# Mutating a helical minibinder against a cyanobacterial low-complexity protein

The surface covered by the binder was a stretch of loops on a low-complexity protein from Cyanophyceae, with arginines scattered among glycines, polar residues and small hydrophobic patches. The binder, 85 residues long, laid the first two of its three helices across it.

Target sequence, possibly one domain of the protein: MTSLSPLDLDAIRDGQLLQLADRDLTGADLEEAQLSRADLSQSRLVGAILTGADLRHACLNRAVLSGVNGVGLQATGAIARGIWVGANLTQADFAEADLRGANFRGAILMGANLTRAMAIGAVLSGANLAGANLRGADLRGADLRGANLSQAQLQGADLSQADLAGASLTGANLEEVNGQGANLAGADFTNAYGLCANWLEARVTGVNQRGAIALDLPPEPPQP

Starting binder: NTIDEYFELFDEIIEFKPSENEAIAKEAEEDPELREEADEAYKAINDAMEKFVDALTSGDEDEADEAMDEIIELFEELKEKYKKR

Folding the sequences together gives this model.
């Protein structure tokens, strides 16, 4: 990985340098950087400041973005299959982004836009997705253990085979969700709305349904 | 490059899961003991993958290499559970 000079950082922020694969940008101040369609594949951005940065359609494949400050990050249509552990992505825009296998363990995604994101197998364990927009997101097989999805908009999302053990879905909108085979053990659906959701074969041990509307979960299976 | 190995292995592990593999889904449905053993194996693999990610974040190459070796070993053990059945 190659370290960058202060002049390189100015060029990056101004959109003059977009070929940034395999770069060491650890801790770099890239606030509001103009990185639309940049190639940041395999780059290290641990702890970088990406507040308000424009990464629409950028390639972050295999990048390490652990702990970045990405408040308001614009990543619509990005290939964001990287490591985002503990990142602050409050109000970030990942609409239609490719997040397959991306690791967001413990990330803050409050109010983030994940509409129609491709997130098969994404790791979101312990992530804070409160109020996030996940309409139409493909979350098949995603790890959402202990995630905070309170007040999230999940209409039409595909959560089949996802692991939601211990997740909070309090007040979430789950209309038309595909939850077939999902693990919901210990999940909290207090006041959730679930009209036309599909929970066939879901594991529901210990689920809290207080105040839920139209959730229609299957009966708890017998314990072995 | 251990990052490349991680994502290649992650893709292989995803393709081996019941959500993406009908043969595996069928075997797990027909054999509850195998399903429980596999569930525990997947949890161990996930734990090792998180160790790798933590090591990568801190820049600890030795810990990352050890975690990668553990992921590989655990995935091979998981595959063996299905071959013996």
């Amino acid at each position: 990985m190659t370290s960058l000079s202060p002049l390189d950082l100015d060029a990056i922020r101004d959109g003059q340098l977009l070929q940034l694969a395999d770069r060491d940008l650890t801790g770099a101040d890239l606030e509001e950087a103009q990185l639309s369609r940049a190639d940041l594949s395999q780059s290290r951005l641990v702890g970088a400041i990406l507040t308000g940065a424009d990464l629409r359609h950028a390639c972050l494949n295999r990048a390490v973005l652990s702990g970045v400050n990405g408040v308001g990050l614009q990543a619509t249509g990005a290939i964001a299959r990287g490591i985002w552990v503990g990142a602050n992505l409050t109000q970030a825009d990942f609409a239609e982004a490719d997040l397959r296998g991306a690791n967001f363990r413990g990330a803050i995604l409050m109010g983030a836009n994940l509409t129609r994101a491709m997130a098969i197998g994404a790791v979101l364990s312990g992530a804070n997705l409160a109020g996030a927009n996940l309409r139409g997101a493909d979350l098949r097989g995603a790890d959402l253990r202990g995630a905070n999805l309170s007040q999230a908009q999940l209409q039409g999302a595909d959560l089949s085979q996802a692991d939601l053990a211990g997740a909070s879905l309090t007040g979430a909108n789950l209309e038309e969700v595909n939850g077939q085979g999902a693990n919901l053990a210990g999940a909290d659906f207090t006041n959730a709305y679930g009209l036309c959701a599909n929970w066939l074969e879901a594991r529901v041990t210990g689920v809290n349904q207080r105040g839920a509307i139209a959730l229609d979960l299957p009966p708890e299976p017998p314990q072995p | 490059n251990t990052i490349d190995e991680y994502f290649e292995l992650f893709d292989e592990i995803i393709e081996f899961k019941p959500s993406e593999n009908e043969a595996i889904a069928k075997e797990a449905e027909e054999d509850p003991e195998l399903r429980e053993e596999a569930d525990e194996a997947y949890k161990a693999i996930n734990d090792a993958m998180e160790k790798f990610v933590d090591a990568l974040t801190s820049g600890d190459e030795d810990e990352a290499d050890e975690a990668m070796d553990e992921i590989i070993e655990l995935f091979e053990e998981l595959k063996e559970k299905y071959k013996k059945r």

All structures and binding effects here were predicted by evaluating modelled interfaces, and none was measured. Each mutant was made from, and compared with, the best design so far, called the baseline. Mutated residues always belong to the binder.

## Valine in place of Ile3 and of Lys81

Modelling suggested that, with these mutations, the binder lost affinity for the target. Ile3, in the first helix, had packed against target Arg62, while Lys81, in the third, had no steady partner. The mutant could not be placed reliably, so its contacts offered no explanation. The starting design remained the baseline.

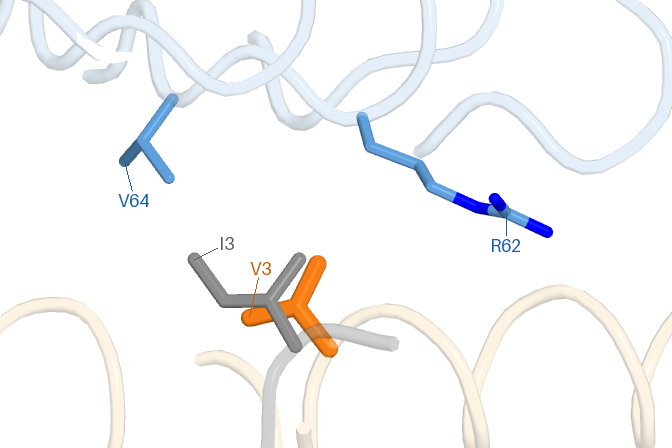
Valine in place of Ile3 near target Arg62 and Val64, with the old side chain gray, the new one orange and target residues blue. Throughout, dashed lines are the polar contacts of just the one model drawn; a bond that most other predictions lack is treated as absent in the text.

## Tryptophan in place of Phe7, glutamine in place of Thr57

For this mutant, the interface was predicted to bind worse, and its position was uncertain. Phe7 had nestled against target Arg62, Arg81, Gly82 and Ile83. Thr57, ending the second helix, had hydrogen-bonded to target Ser66 and, through the backbone, Arg44. Either larger replacement may have crowded a close fit, and neither was kept.

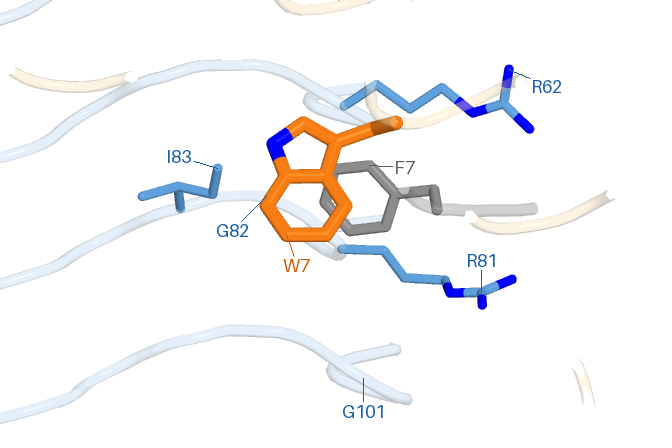
Tryptophan in place of Phe7, overlaid on the earlier pose near target Arg62, Arg81, Gly82 and Ile83.

## Asparagine in place of Ala25, arginine in place of Glu29, valine in place of Leu56

Carrying these mutations, the binder was expected to bind less readily, and they were dropped. Only Leu56 had steadily engaged the target, packing on its Val64 and making a backbone hydrogen bond to its Arg44. With no dependable model of the complex, the cause stayed unclear.

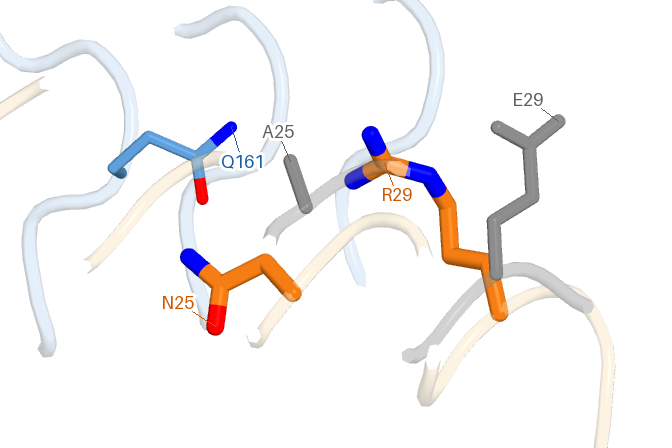
Asparagine in place of Ala25 and arginine in place of Glu29, overlaid on the earlier pose with target Gln161.

## Glutamine in place of Glu50 and of Asp54

As for this pair, the prediction was looser binding, with no settled orientation. These second-helix acids had formed salt bridges with target Arg105, and Glu50 had also hydrogen-bonded to target Asn103. Glutamine can hydrogen-bond but carries no charge, so lost attraction to the arginine was a plausible cause. The baseline stood.

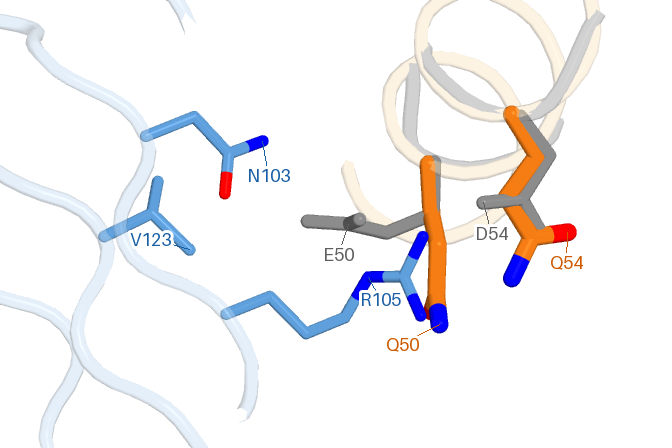
Glutamine in place of Glu50 and Asp54, overlaid on the earlier pose near target Asn103 and Arg105.

## Valine in place of Ile3, leucine in place of Arg35 and of Gly59

The modelled affinity fell with these mutations. Ile3 had leaned on target Arg62, Arg35 had sat near the like-charged target Arg203, and Gly59, in a loop, had grazed target Arg44. Removing a repulsion would ordinarily help, but no credible arrangement emerged to explain the result. The mutant was set aside.

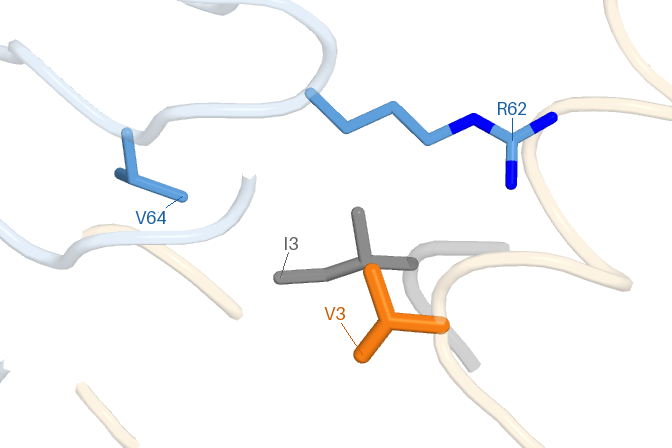
Valine in place of Ile3, overlaid on the earlier pose near target Arg62 and Val64.

## Glycine in place of Asp11, leucine in place of Glu50, phenylalanine in place of Leu56

This mutant's interface was computed to bind worse and could not be located with confidence. The mutations removed the charges pairing Asp11 with target Arg81 and Glu50 with target Arg105, and put a ring where Leu56 had met target Val64. Glycine also tends to loosen helices. Any of these could have contributed, and none was retained.

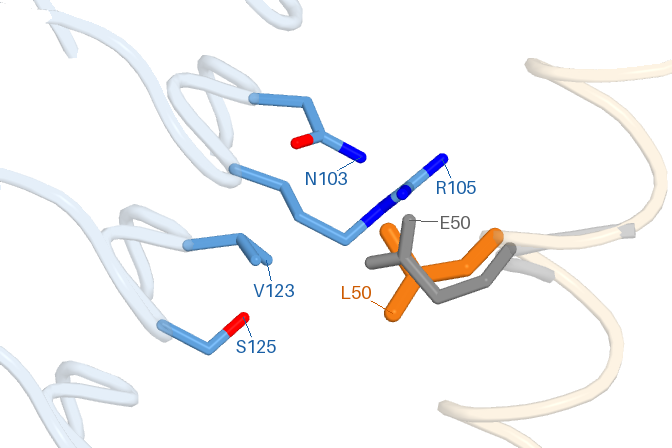
Leucine in place of Glu50, overlaid on the earlier pose near target Asn103 and Arg105.

## Tyrosine in place of Phe7, alanine in place of Asp11, aspartate in place of Glu50

So altered, the binder was predicted to engage the target less readily, in no well-defined position. Tyrosine added a hydroxyl to the closely packed ring, and alanine could not pair with target Arg81. Aspartate kept the charge of Glu50 but perhaps lacked the reach to target Arg105. The baseline was unchanged.

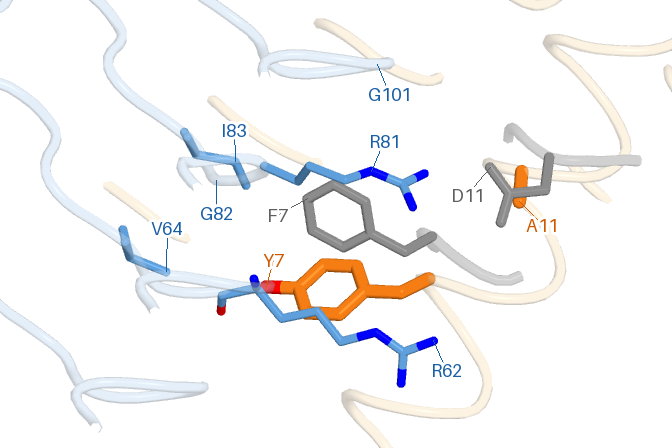
Tyrosine in place of Phe7 and alanine in place of Asp11, overlaid on the earlier pose near target Arg62, Arg81 and Ile83.

## Tyrosine in place of Asp4, threonine in place of Glu8, aspartate in place of Glu50

Here the expectation was a looser hold on the target. Asp4 had formed a salt bridge with target Arg62, which Glu8 only brushed. Removing these acids, or shortening Glu50, may have weakened charge pairing, though the model was too uncertain to say. The mutations were discarded.

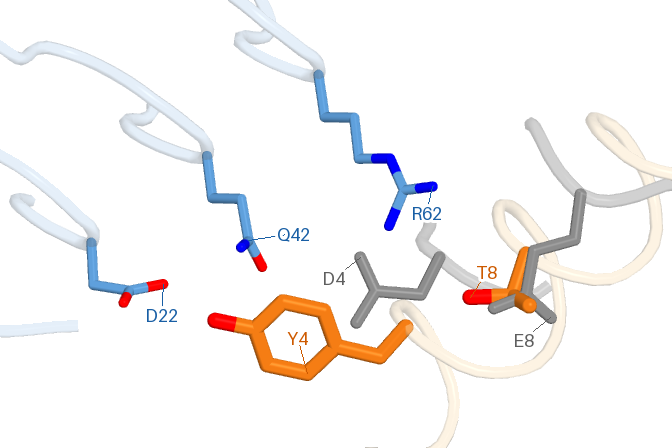
Tyrosine in place of Asp4 and threonine in place of Glu8, overlaid on the earlier pose near target Gln42 and Arg62.

## Serine in place of Phe10, asparagine in place of Ala25, leucine in place of Arg35

Modelling suggested that the binder gained affinity, and this mutant became the baseline. Phe10 had rested on target Gly101 and Gly121, whereas serine had no steady contact, and neither did Asn25. Leu35 only skimmed target Arg203 but no longer opposed its charge.

Elsewhere, binder Tyr6 gained a hydrogen bond to target Asn103 and binder Ile14 settled on target Gly121, while binder Ser19 left target Gln161. Losing the ring may have let the helix reseat. Asn25 and Leu35 had each appeared in a poorer mutant, so the combination seemed to matter.

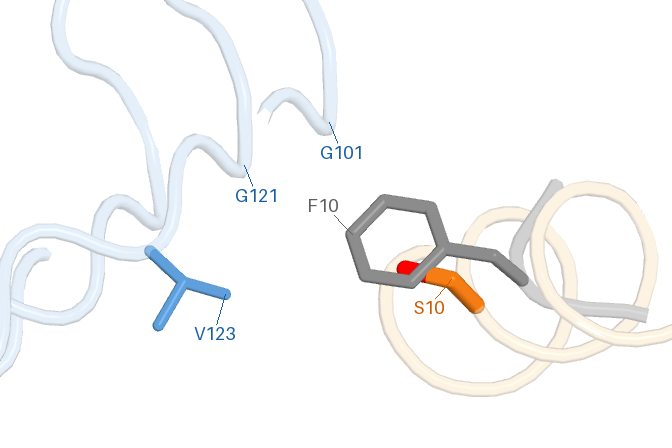
Serine in place of Phe10 near target Gly101, Gly121 and Val123.

## Tyrosine in place of Asp11, tryptophan in place of Thr57 and of Gly59

For this mutant, the interface was predicted to bind far worse, with no trustworthy placement. Tyrosine removed the charge that paired with target Arg81. The tryptophans put large rings where small residues had met target Ser66 and Arg44, possibly obstructing the hydrogen bonds of Thr57. The baseline held.

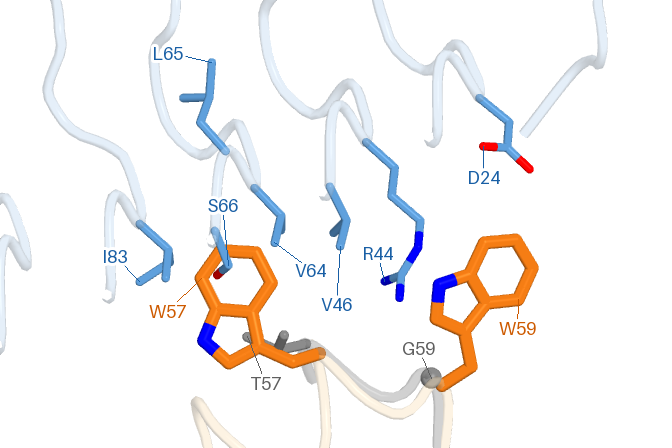
Tryptophan in place of Thr57 and Gly59, overlaid on the earlier pose near target Arg44, Val64 and Ser66.

## Glycine in place of Pro18, arginine in place of Glu29, alanine in place of Glu66

With this set, the binder was expected to bind more readily, and it became the baseline. None of the original residues had a steady target contact, nor did Gly18 or Ala66. Arg29, however, reached target Glu201 in a salt bridge. That pairing may have helped, although Arg29 had not rescued an earlier mutant.

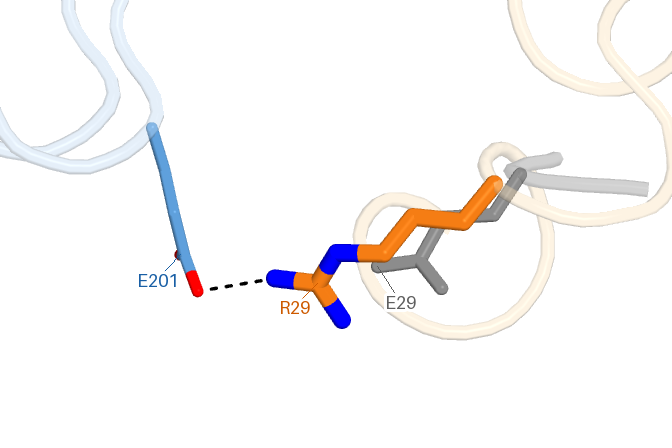
Arginine in place of Glu29 near target Glu201, with the old binder overlaid on the new pose.

## Lysine in place of Ala23, leucine in place of Gly59, arginine in place of Met68

As for this trio, the prediction was much tighter binding, and it was carried forward. Positions 23 and 68 had no steady partner before or after. Leu59 packed against target Arg44, whose hydrocarbon stem can accommodate a nonpolar neighbour.

Binder Ile3 gained packing on target Val64, and binder Asn25 hydrogen-bonded to target Gln161, while binder Asp4, Val53 and Leu56 lost some packing. Leu59 was a plausible contributor, but its earlier appearance in a poorer mutant suggested that context mattered.

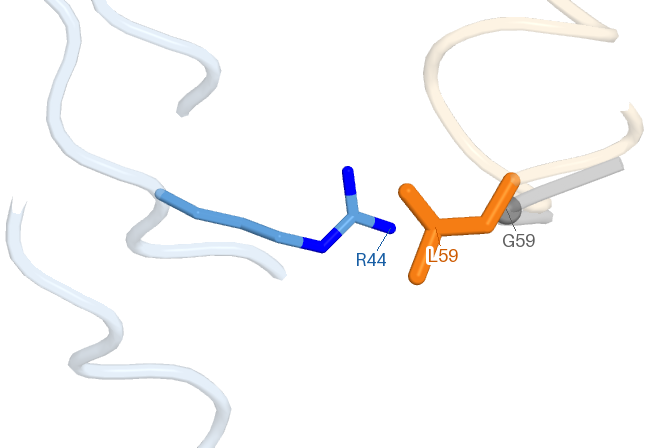
Leucine in place of Gly59 beside target Arg44.

## Methionine in place of Thr2, valine in place of Ile3

The modelled affinity rose with this pair, giving a new baseline. Like the threonine, Met2 had no steady contact. Val3 packed on target Arg62 as well as Val64, and binder Asn1 and Asn21 gained hydrogen bonds to target Gln42 and Gln161, respectively. Valine had appeared in poorer mutants of the starting design, so any benefit probably depended on its surroundings.

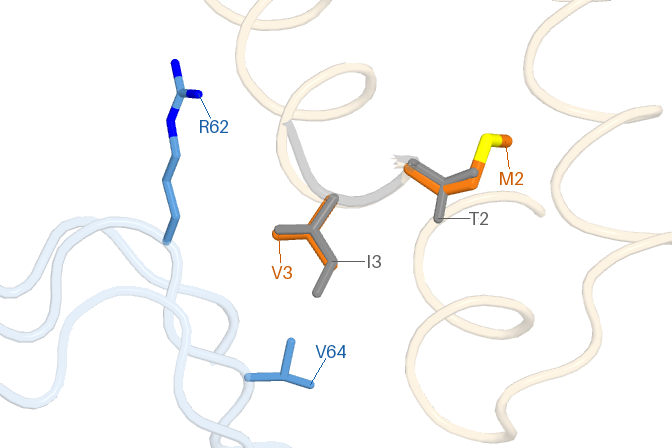
Methionine in place of Thr2 and valine in place of Ile3, near target Arg62 and Val64.

## Glutamine in place of Val3, of Asn21 and of Asp54

This mutant's interface was computed to bind worse, and it was not kept. Gln3 stayed on target Val64 and hydrogen-bonded to the backbone of target Gln42 and Arg62. However, Gln21 merely packed on target Gln161, and Gln54 lost the salt bridge to target Arg105.

Binder Glu50 took up that pairing and Val53 regained packing, but binder Phe7 and Asn46 slipped off target Arg81 and Arg145, respectively. The new contacts apparently did not offset the losses.

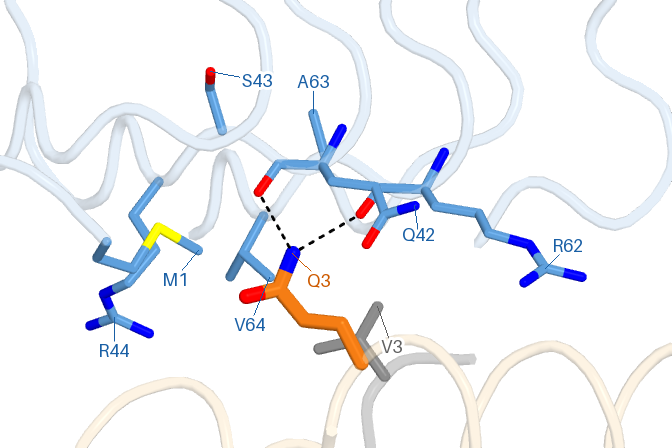
Glutamine in place of Val3 near target Gln42, Arg62 and Val64.

## Alanine in place of Lys43, valine in place of Leu56

Bearing these mutations, the binder was predicted to bind about as before, so the baseline stayed. Position 43 had no steady partner either way. Val56 kept the hydrogen bond to target Arg44, as suited a backbone interaction. Binder Val53 gained packing on target Ile83, while binder Asn1 released target Gln42.

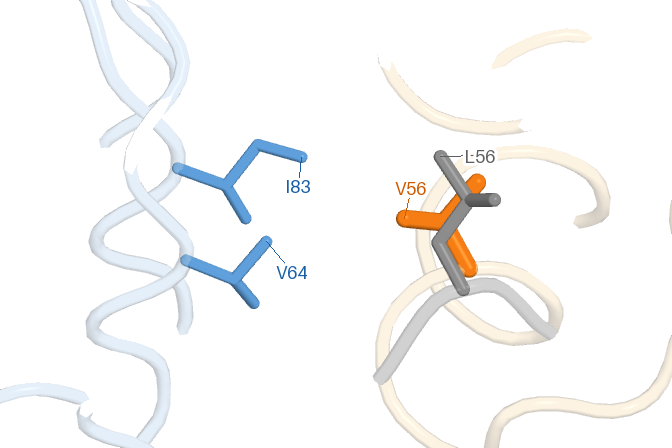
Valine in place of Leu56 near target Val64 and Ile83.

## Alanine in place of Glu5 and of Lys43, aspartate in place of Glu8

Here the binder was expected to hold the target much as the baseline did, and did not replace it. Positions 5 and 43 remained without steady contacts. Asp8 formed a salt bridge with target Arg62, which Glu8 had hardly reached, but binder Asn21 lost its hydrogen bond to target Gln161.

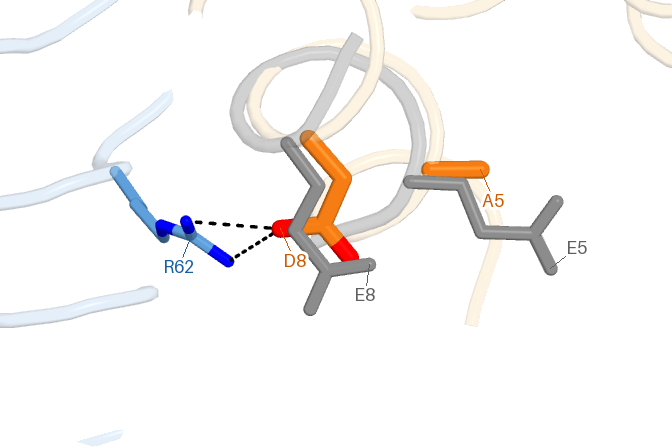
Aspartate in place of Glu8 and alanine in place of Glu5, near target Arg62.

## Aspartate in place of Glu8, valine in place of Leu56

Modelling suggested that the binder roughly retained its affinity, leaving the baseline in place. Asp8 again paired with target Arg62, and Val56 kept its backbone bond. Binder Asp11 and Glu50 gained salt bridges to target Arg62 and Arg145, respectively, and binder Arg29 packed on target Glu201, while binder Asn1 lost target Gln42. Extra charge pairs evidently did not guarantee a predicted gain.

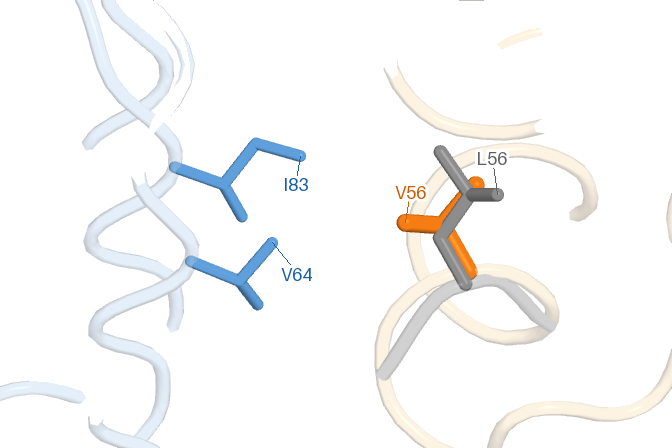
Valine in place of Leu56, shown with target Val64 and Ile83.

## Leucine in place of Asp4, valine in place of Ile14, tyrosine in place of Leu59

For this mutant, the interface was predicted to bind worse, and it was set aside. Val14 still packed on target Gly121, and Tyr59 on target Arg44. Leu4 touched target Arg62 but could not keep the salt bridge. That was the most visible loss, though it was not tested alone.

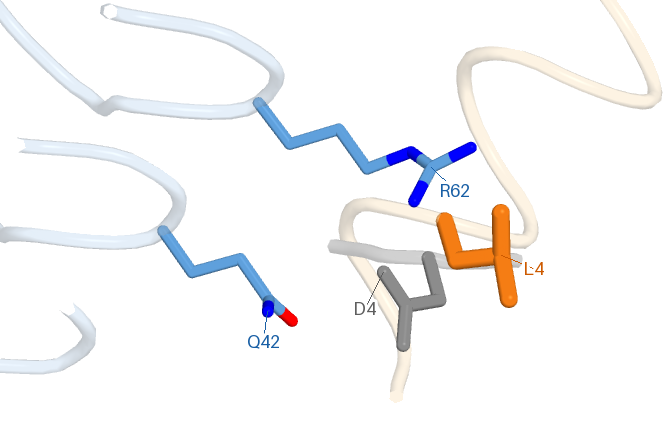
Leucine in place of Asp4 near target Gln42 and Arg62.

## The final design and what the target favors

The best design arose from methionine in place of Thr2 and valine in place of Ile3. It also carried Ser10, Gly18, Lys23, Asn25, Arg29, Leu35, Leu59, Ala66 and Arg68. Its interface was modelled with confidence, and it was predicted to bind far better than the starting binder.

Final binder: NMVDEYFELSDEIIEFKGSENEKINKEAREDPELLEEADEAYKAINDAMEKFVDALTSLDEDEADAARDEIIELFEELKEKYKKR

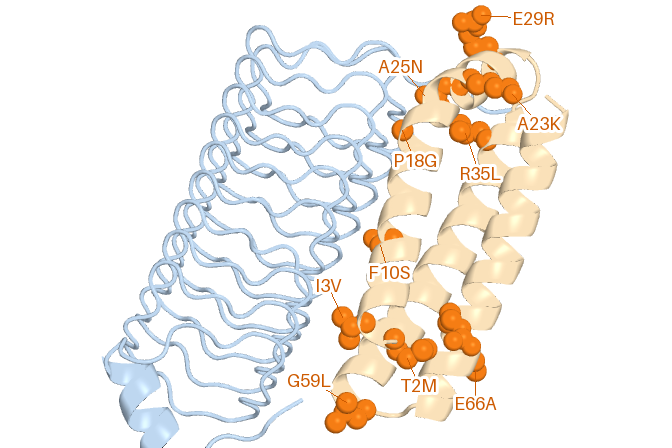
The final complex, with the target pale blue, the binder pale orange and side chains that differ from the start as orange spheres.

Because mutations came in groups, lessons about single positions remained inferences. The predictions favored acids facing the target's arginines: binder Asp4 at Arg62, Asp39 at Arg203, and Asp54, alongside Glu50, at Arg105. They also favored nonpolar packing, with binder Val3 on Arg62 and Val64, Phe7 between Arg62 and Ile83, Ile14 on Gly121, Leu35 on Arg203, Val53 on Val85 and Leu59 on Arg44.

Hydrogen bonds completed the modelled interface, from binder Asn1, Tyr6, Asn21 and Thr57 to target Gln42, Asn103, Gln161 and Ser66, respectively. Binder positions 56 and 57 also held target Arg44 through the backbone, and in the improved design position 56 tolerated valine.

The predictions argued against neutralizing binder Asp4, Asp11 or Asp54, shortening or neutralizing Glu50, and enlarging Phe7 or Thr57. Mutants with an aromatic ring at binder position 59 also fared worse. Overall, they favored meeting this target's arginines with an acid at the charged tip and a modest nonpolar side chain along the stem.